# Side-chain requirements of a minibinder against a YjbH domain-containing protein

The target is a YjbH domain-containing protein from Prevotellaceae, and the sequence used here may represent a single domain of it. Its site is a largely hydrophobic surface of strands and adjoining loops, rich in phenylalanine.

Target sequence: MKSFTLICCILALSLVNKVEIHAQRLLGTTGLMNIPTADMKPAGTFDGGITFMQKGVTNDVYNFDTGIYYINITPFNFLEFTFRETLLKTQHSVKKTMGYYQQDRSTTFRLRPLAEQPNRWWPSFVIGINDIYSAYGDSFYTGIYGSLTKHIPIGKQGSLAVTTGYFHPFNSGKMYDGFYGGIEYSPFQSQWLNIMADYDSKGFNFGMACRFWKSLNVFCYTQECKGIAAGVSYQHTIKF

Starting binder, 69 residues: MKLSKRKKFLLVFLSLVEAQFGPEGLYRFYRFLVDVLGDRYLSPEEREQFRRVFEEFFGPELREFRRRR

This is the structural model for those sequences.
Amino acid sequence: MKSFTLICCILALSLVNKVEIHAQRLLGTTGLMNIPTADMKPAGTFDGGITFMQKGVTNDVYNFDTGIYYINITPFNFLEFTFRETLLKTQHSVKKTMGYYQQDRSTTFRLRPLAEQPNRWWPSFVIGINDIYSAYGDSFYTGIYGSLTKHIPIGKQGSLAVTTGYFHPFNSGKMYDGFYGGIEYSPFQSQWLNIMADYDSKGFNFGMACRFWKSLNVFCYTQECKGIAAGVSYQHTIKF
Amino acid sequence: MKLSKRKKFLLVFLSLVEAQFGPEGLYRFYRFLVDVLGDRYLSPEEREQFRRVFEEFFGPELREFRRRR
């Protein structure tokens, strides 16, 4: 009796968590390839990962091979913090050798004031501040944005997510500036495969992600076939 | 003493916030969460739990920040 009840509770919790949203993006926040969505991971979720972007992926505004390490934490179901280290491959000013000489430690904050609900018409809404803190002082990514996301069931097992938003940069670099949007198609109920396309205010991105054991995520993206970005992340939710 | 899973998670989170923003930034974040967001998104029990966790582990930093105000 008690073992059966516990098993049913575990299975029920697993089913509730099958629609989990995971960080898959460039900056370690929840989102698509280069755009933030209005999704929010369950409270108590820790997500850590690494990403690499070839210089062609950020092309016209900022063009460096870039490595990123991050920790993403969701303390409440309406609040997300991402702590990120960004490493740029640049030329040493004196030695003229190439290496990862430019580094920045930064933090991004996201707040979801409105959550999508079954049988209600409204989308989720997230407000975020990219790099509200930057140790370097003038992050290429800094700015404020708002995202709207709506999920549409497709058939018995599939799901389509549609996102639109607007980004206002705080710096002259303007890595992102203006309207952005994208779609995510998850053909299977477990969401182990995600196919994505987005416009990040500067260019079009296409990619896919695979999720293993509900925790390990591997992803790969291209921006207009000019370069490749890829990464791996691990997500764990602590049950309260 | 043993801490609940929620307290442990919150301690790690608050430690990261302090590491990034310093004690003053941590205090400002605490006030924003409790005073601005608390009424809408946190139950009274959740606010009190978070307050106790914050004061128990960061109390000396709060007193120093208040003195500098």

All structures and outcomes come from structure prediction, and no binding has been measured.

The binder has three helices. In the starting model, helix 1 runs from target I238 and F240, past I73 and P75, to F83, T107 and Y133. Helix 2 covers target F76, F78, L79, F81, L111 and P113, while the following loop and helix 3 also meet target F76. Each design is made from the current lead, the best design up to that point, and compared with it.

## The surface around target P75 and F76

Design 1 carries F13L in helix 1 and ranks far worse than the starting binder. Binder F13 lies against target I73, P75 and F81, whereas the leucine variant cannot be placed reliably on the target. Leucine is still hydrophobic, so the loss probably reflects the size and flat face of the missing ring.

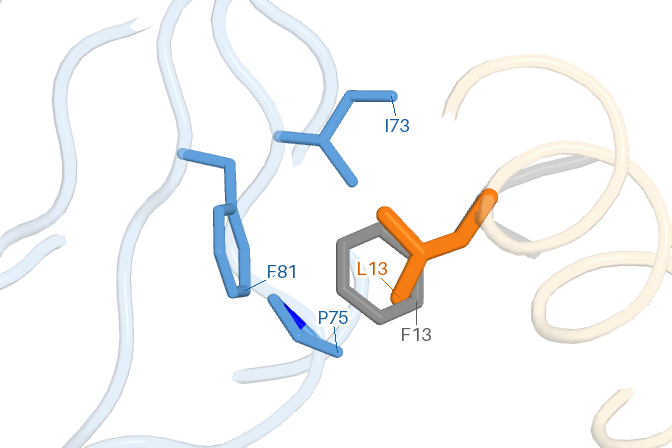
F13L beside target I73, P75 and F81, with the old side chain in gray, the new one in orange and target residues in blue. Throughout, dashed lines are the polar contacts of just the one model drawn; the text goes by what most predictions agree on, which may be fewer bonds.

Design 2 combines F9A in helix 1 with L42F in the loop, and computed binding goes down sharply. Binder F9 spans target G44, T45, I73, T74, P75, I238 and F240, and binder L42 touches target F76 and F78. The variant has no dependable bound model. Alanine may leave a gap, or phenylalanine may crowd the loop, but the two effects cannot be separated.

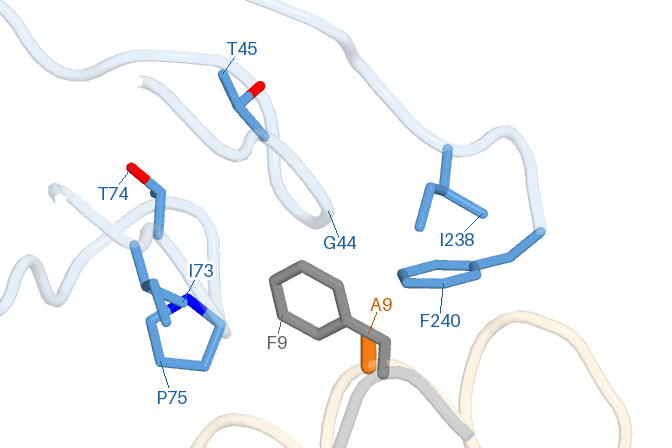
F9A, laid onto the earlier design's pose, with target G44, T45, I73, T74, P75, I238 and F240.

With L33M in helix 2 and L42M in the loop, design 3 scores above the starting binder. Both methionines keep the leucines' contacts with target F76 and F78. Binder M33 also reaches target L79, and binder E46 now meets target F76. A longer, unbranched side chain plausibly fits more closely around these rings, although this comparison credits only the pair. The design becomes the current lead.

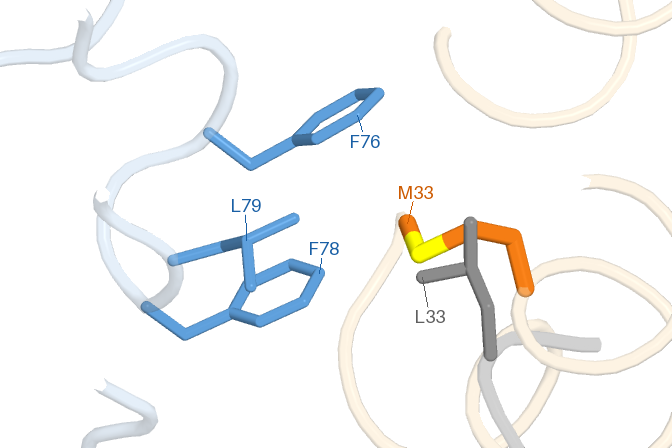
L33M with target F76, F78 and L79.

Design 4 adds V34M in helix 2 and ranks better. Neither valine nor methionine touches the target consistently here, so direct contacts do not explain the gain. Binder Y41 recovers a hydrogen bond to the backbone of target P113 that the starting model also has, which may reflect a small adjustment of the helix. V34M is carried forward.

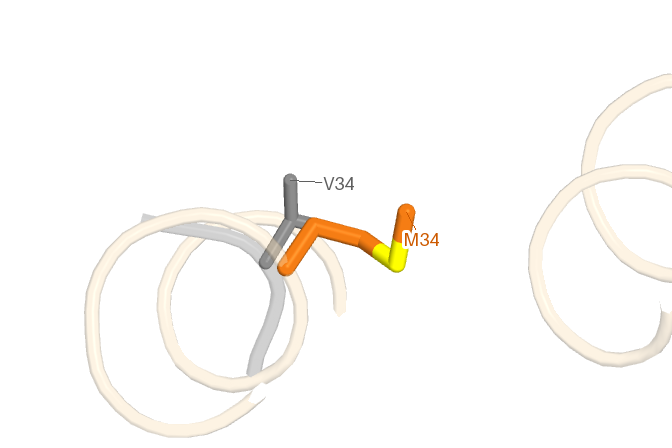
V34M, with no target residue close enough to be drawn.

## The binding faces of the helices

Design 5 pairs K5F with F9A in helix 1 and scores far below the current lead. In the lead, binder K5 rests on target I238, and binder F9 on target G44, I73, T74, P75 and F240. The variant's position on the target is uncertain. Because design 2 shares F9A, the shortened side chain is a likely cause, though it is not tested alone.

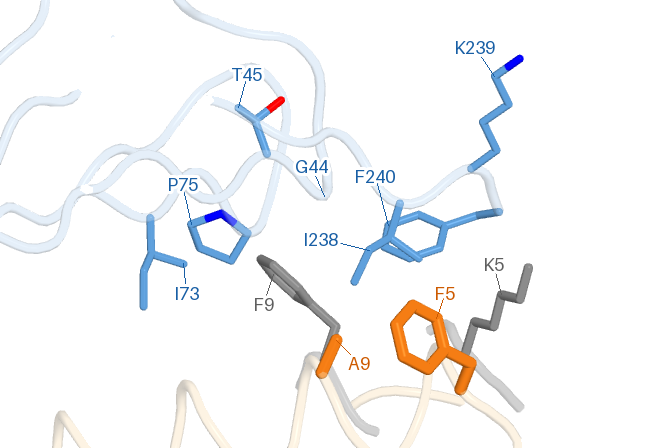
F9A and K5F, laid onto the earlier design's pose, with target residues including G44, I73, P75, I238 and F240.

Computed binding goes down steeply in design 6, which carries only F9L. Of the target residues that the phenylalanine touches, leucine retains just G44, losing I73, T74, P75 and F240. Hydrophobicity alone seems insufficient here, and the shorter, branched side chain may be unable to span the site.

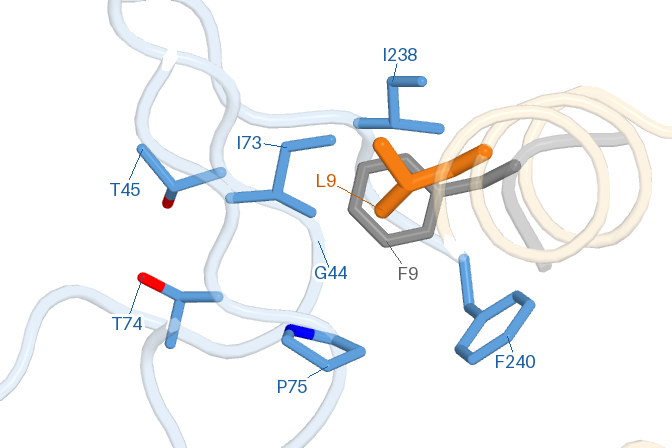
F9L with target G44, T45, I73, T74, P75, I238 and F240.

Design 7 introduces M33F and L37V in helix 2 and ranks far worse. Binder M33 contacts target F76, F78 and L79 in the lead, and binder L37 contacts target F78 and L111. The variant yields no trustworthy complex. A rigid ring may fit poorly where methionine can bend, while valine is shorter than leucine and less suited to a helix. Either mutation could be responsible.

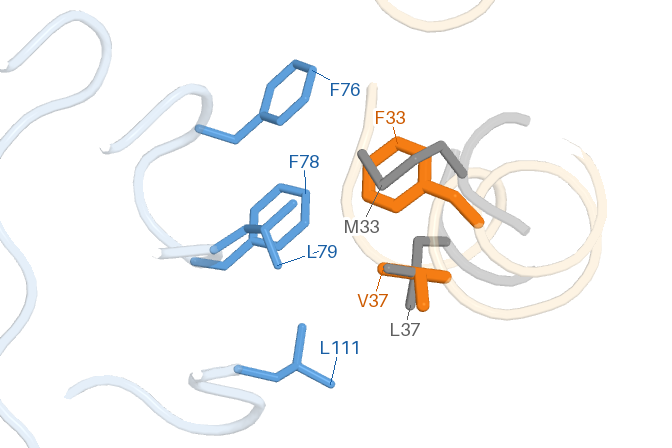
M33F and L37V with target F76, F78, L79 and L111.

L16I, in helix 1, leaves design 8 about level with the current lead. Both isomers touch target F83, suggesting that this contact tolerates a change in branching. The mutation is not kept.

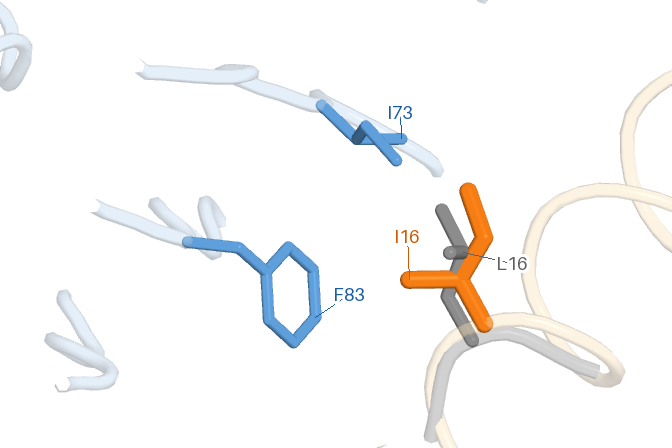
L16I with target I73 and F83.

Design 9 carries F9M, and computed binding goes up. Methionine keeps target P75 and F240, gives up G44, I73 and T74, and reaches target F46. Further along helix 1, binder L16 moves from target F83 to F81. Taken with F9L, this suggests that position 9 depends on reach and shape more than on aromaticity: phenylalanine and methionine both bridge target P75 and F240, and leucine does not. M9 joins the current lead.

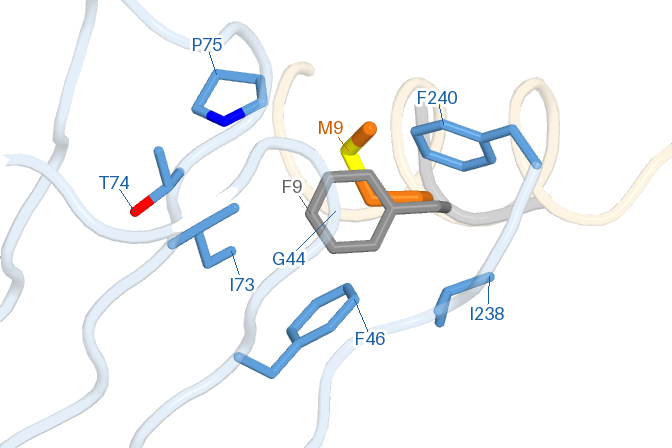
F9M with target G44, F46, I73, T74, P75, I238 and F240.

Design 10, with L37V in helix 2 and E46M in helix 3, scores far below the current lead. Binder L37 touches target L111 in the lead, and binder E46 touches target F76; the variant's contacts are too uncertain to read. L37V recurs from design 7, which casts suspicion on the shorter side chain, but removing the glutamate's charge may also matter.

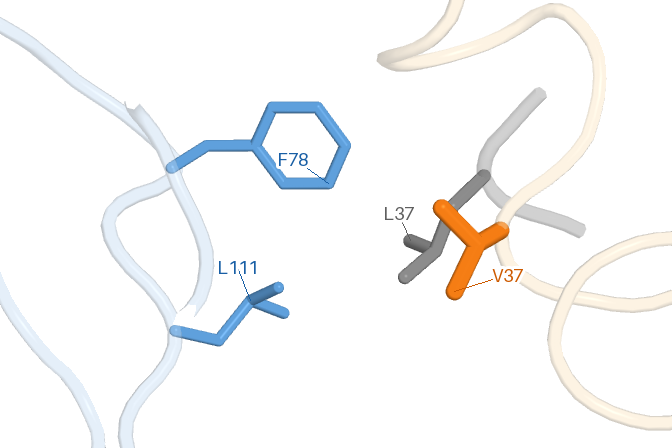
L37V with target F78 and L111.

K7Q and L10F, both in helix 1, give design 11, which ranks better. Binder position 7 makes no persistent contact with the target as either residue. Binder L10 touches target F76, whereas F10 covers P75 as well, and binder F13 gains target L79. Aromatic rings often sit well against proline, making L10F the more plausible contributor, although its effect is not isolated. Both mutations are carried forward.

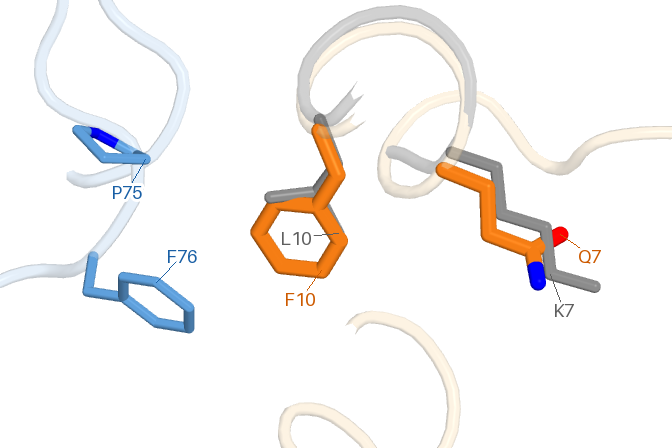
L10F and K7Q with target P75 and F76.

## The aromatic surface around target F78 and F109

Design 12 combines F29L in helix 2 with F65W in helix 3 and ranks far worse. Binder F29 lies against target F109, but L29 meets target F81 instead. Binder M33 also loses target F78, while binder M9 picks up target G44. Position 65 has no lasting target contact before or after, so any effect of the tryptophan is presumably indirect.

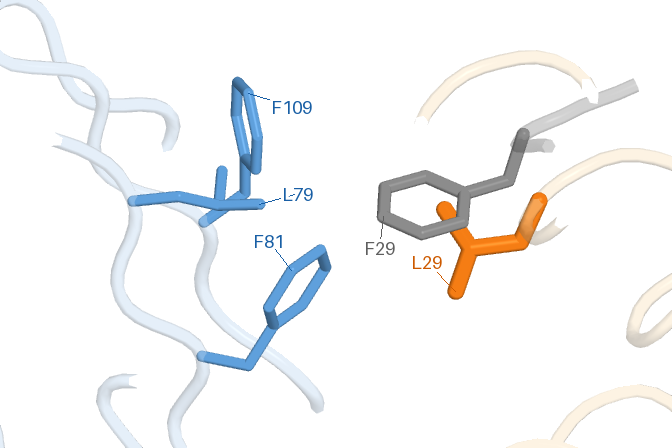
F29L with target L79, F81 and F109.

Design 13 carries F29L alone, and computed binding goes down by a large margin. The binder no longer settles into a reliable position on the target. F29L is therefore enough to cause a large loss without F65W, and the likely reason is removal of the ring-to-ring contact between binder F29 and target F109.

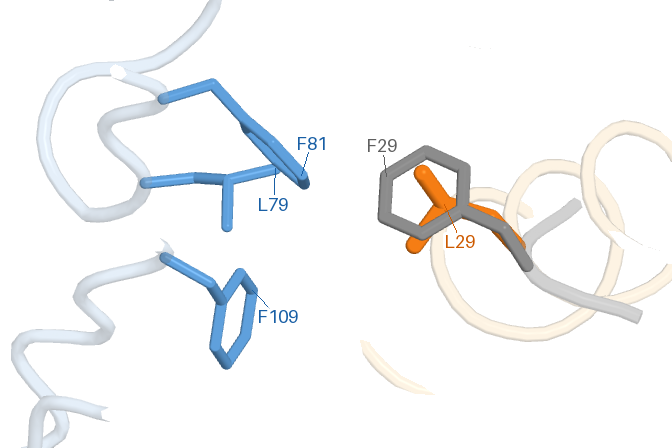
F29L beside target L79, F81 and F109.

With M33L and Y41F in helix 2, design 14 scores below the current lead. Binder L33 keeps target L79 but loses F76 and F78, while binder F41 preserves the tyrosine's contacts with target F78 and P113. Elsewhere, binder F21 gains target F81 and binder F13 loses target F109. Y41 shows no hydrogen bond to the target in this lead, so the contacts point toward M33L without excluding a role for the hydroxyl.

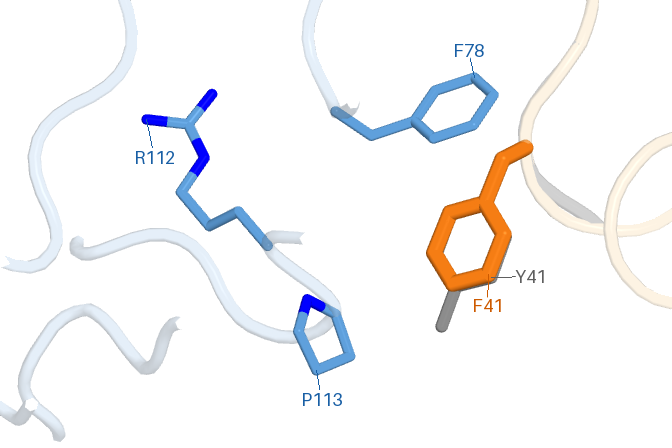
Y41F with target F78, R112 and P113.

Design 15 restores the original loop residue through M42L and ranks far worse. Leucine still touches target F76 and F78, but binder F10 loses target P75, and binder L37 loses target F78 and L111. The flexible methionine may allow both helices to seat properly. This result isolates the value of M42, at least alongside the other accumulated mutations.

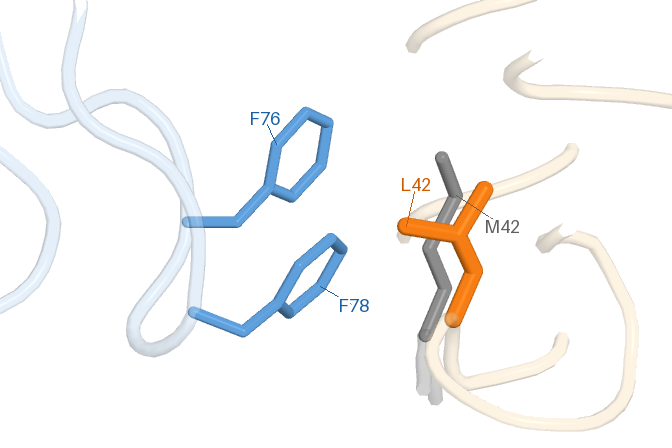
M42L with target F76 and F78.

Design 16 introduces M9Q and F13M in helix 1 and scores far below the current lead. In the lead, binder M9 contacts target F46, P75 and F240, and binder F13 contacts target I73, P75, L79, F81 and F109. No credible bound arrangement emerges for the variant. Glutamine would bring a polar amide into nonpolar surroundings, and methionine lacks the ring also removed in design 1, so either or both may contribute.

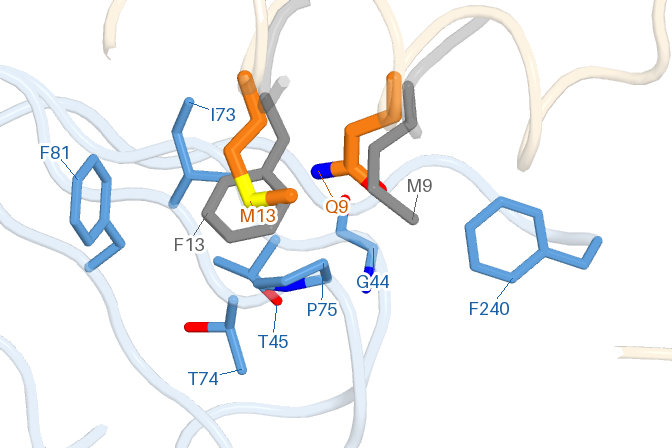
M9Q and F13M, laid onto the earlier design's pose, with target residues including I73, P75, F81 and F240.

## The whole interface

Design 11 is the best overall. It carries K7Q, F9M, L10F, L33M, V34M and L42M, ranks far better than the starting binder, and has a confidently predicted interface.

Final binder sequence: MKLSKRQKMFLVFLSLVEAQFGPEGLYRFYRFMMDVLGDRYMSPEEREQFRRVFEEFFGPELREFRRRR

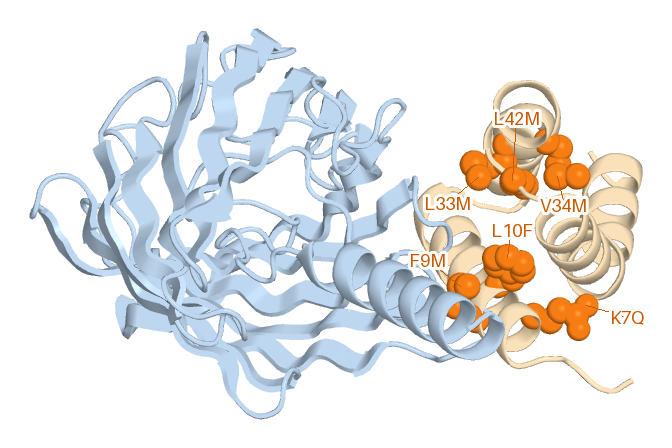
The final complex, with the target in pale blue, the binder in pale orange and side chains that differ from the start as orange spheres.

The predictions favor a hydrophobic binding face that mixes aromatic rings with flexible methionines. Phenylalanine is preferred over leucine at binder position 13, against target I73, P75 and F81, and at position 29, against target F109. Methionine is preferred at binder position 9, among target F46, P75 and F240, and at position 42, beside target F76 and F78. Binder F10, M33 and L37 also appear well suited, though the evidence comes from paired mutations. Binder M34 helps without a consistent target contact, and position 16 accepts leucine or isoleucine.

Other binder residues support the modelled interface without having been tested individually. These include Q20, which hydrogen-bonds to target T107, and the rings of binder F21, Y41 and F50, which lie against target Y133, P113 and F76, respectively.

The clearest substitution to avoid is leucine at binder position 9, 13, 29 or 42. Alanine or glutamine at position 9, phenylalanine at 33 and valine at 37 are also suspect, on weaker evidence. At this site, predicted binding depends on the length and shape of each side chain as well as on its hydrophobicity.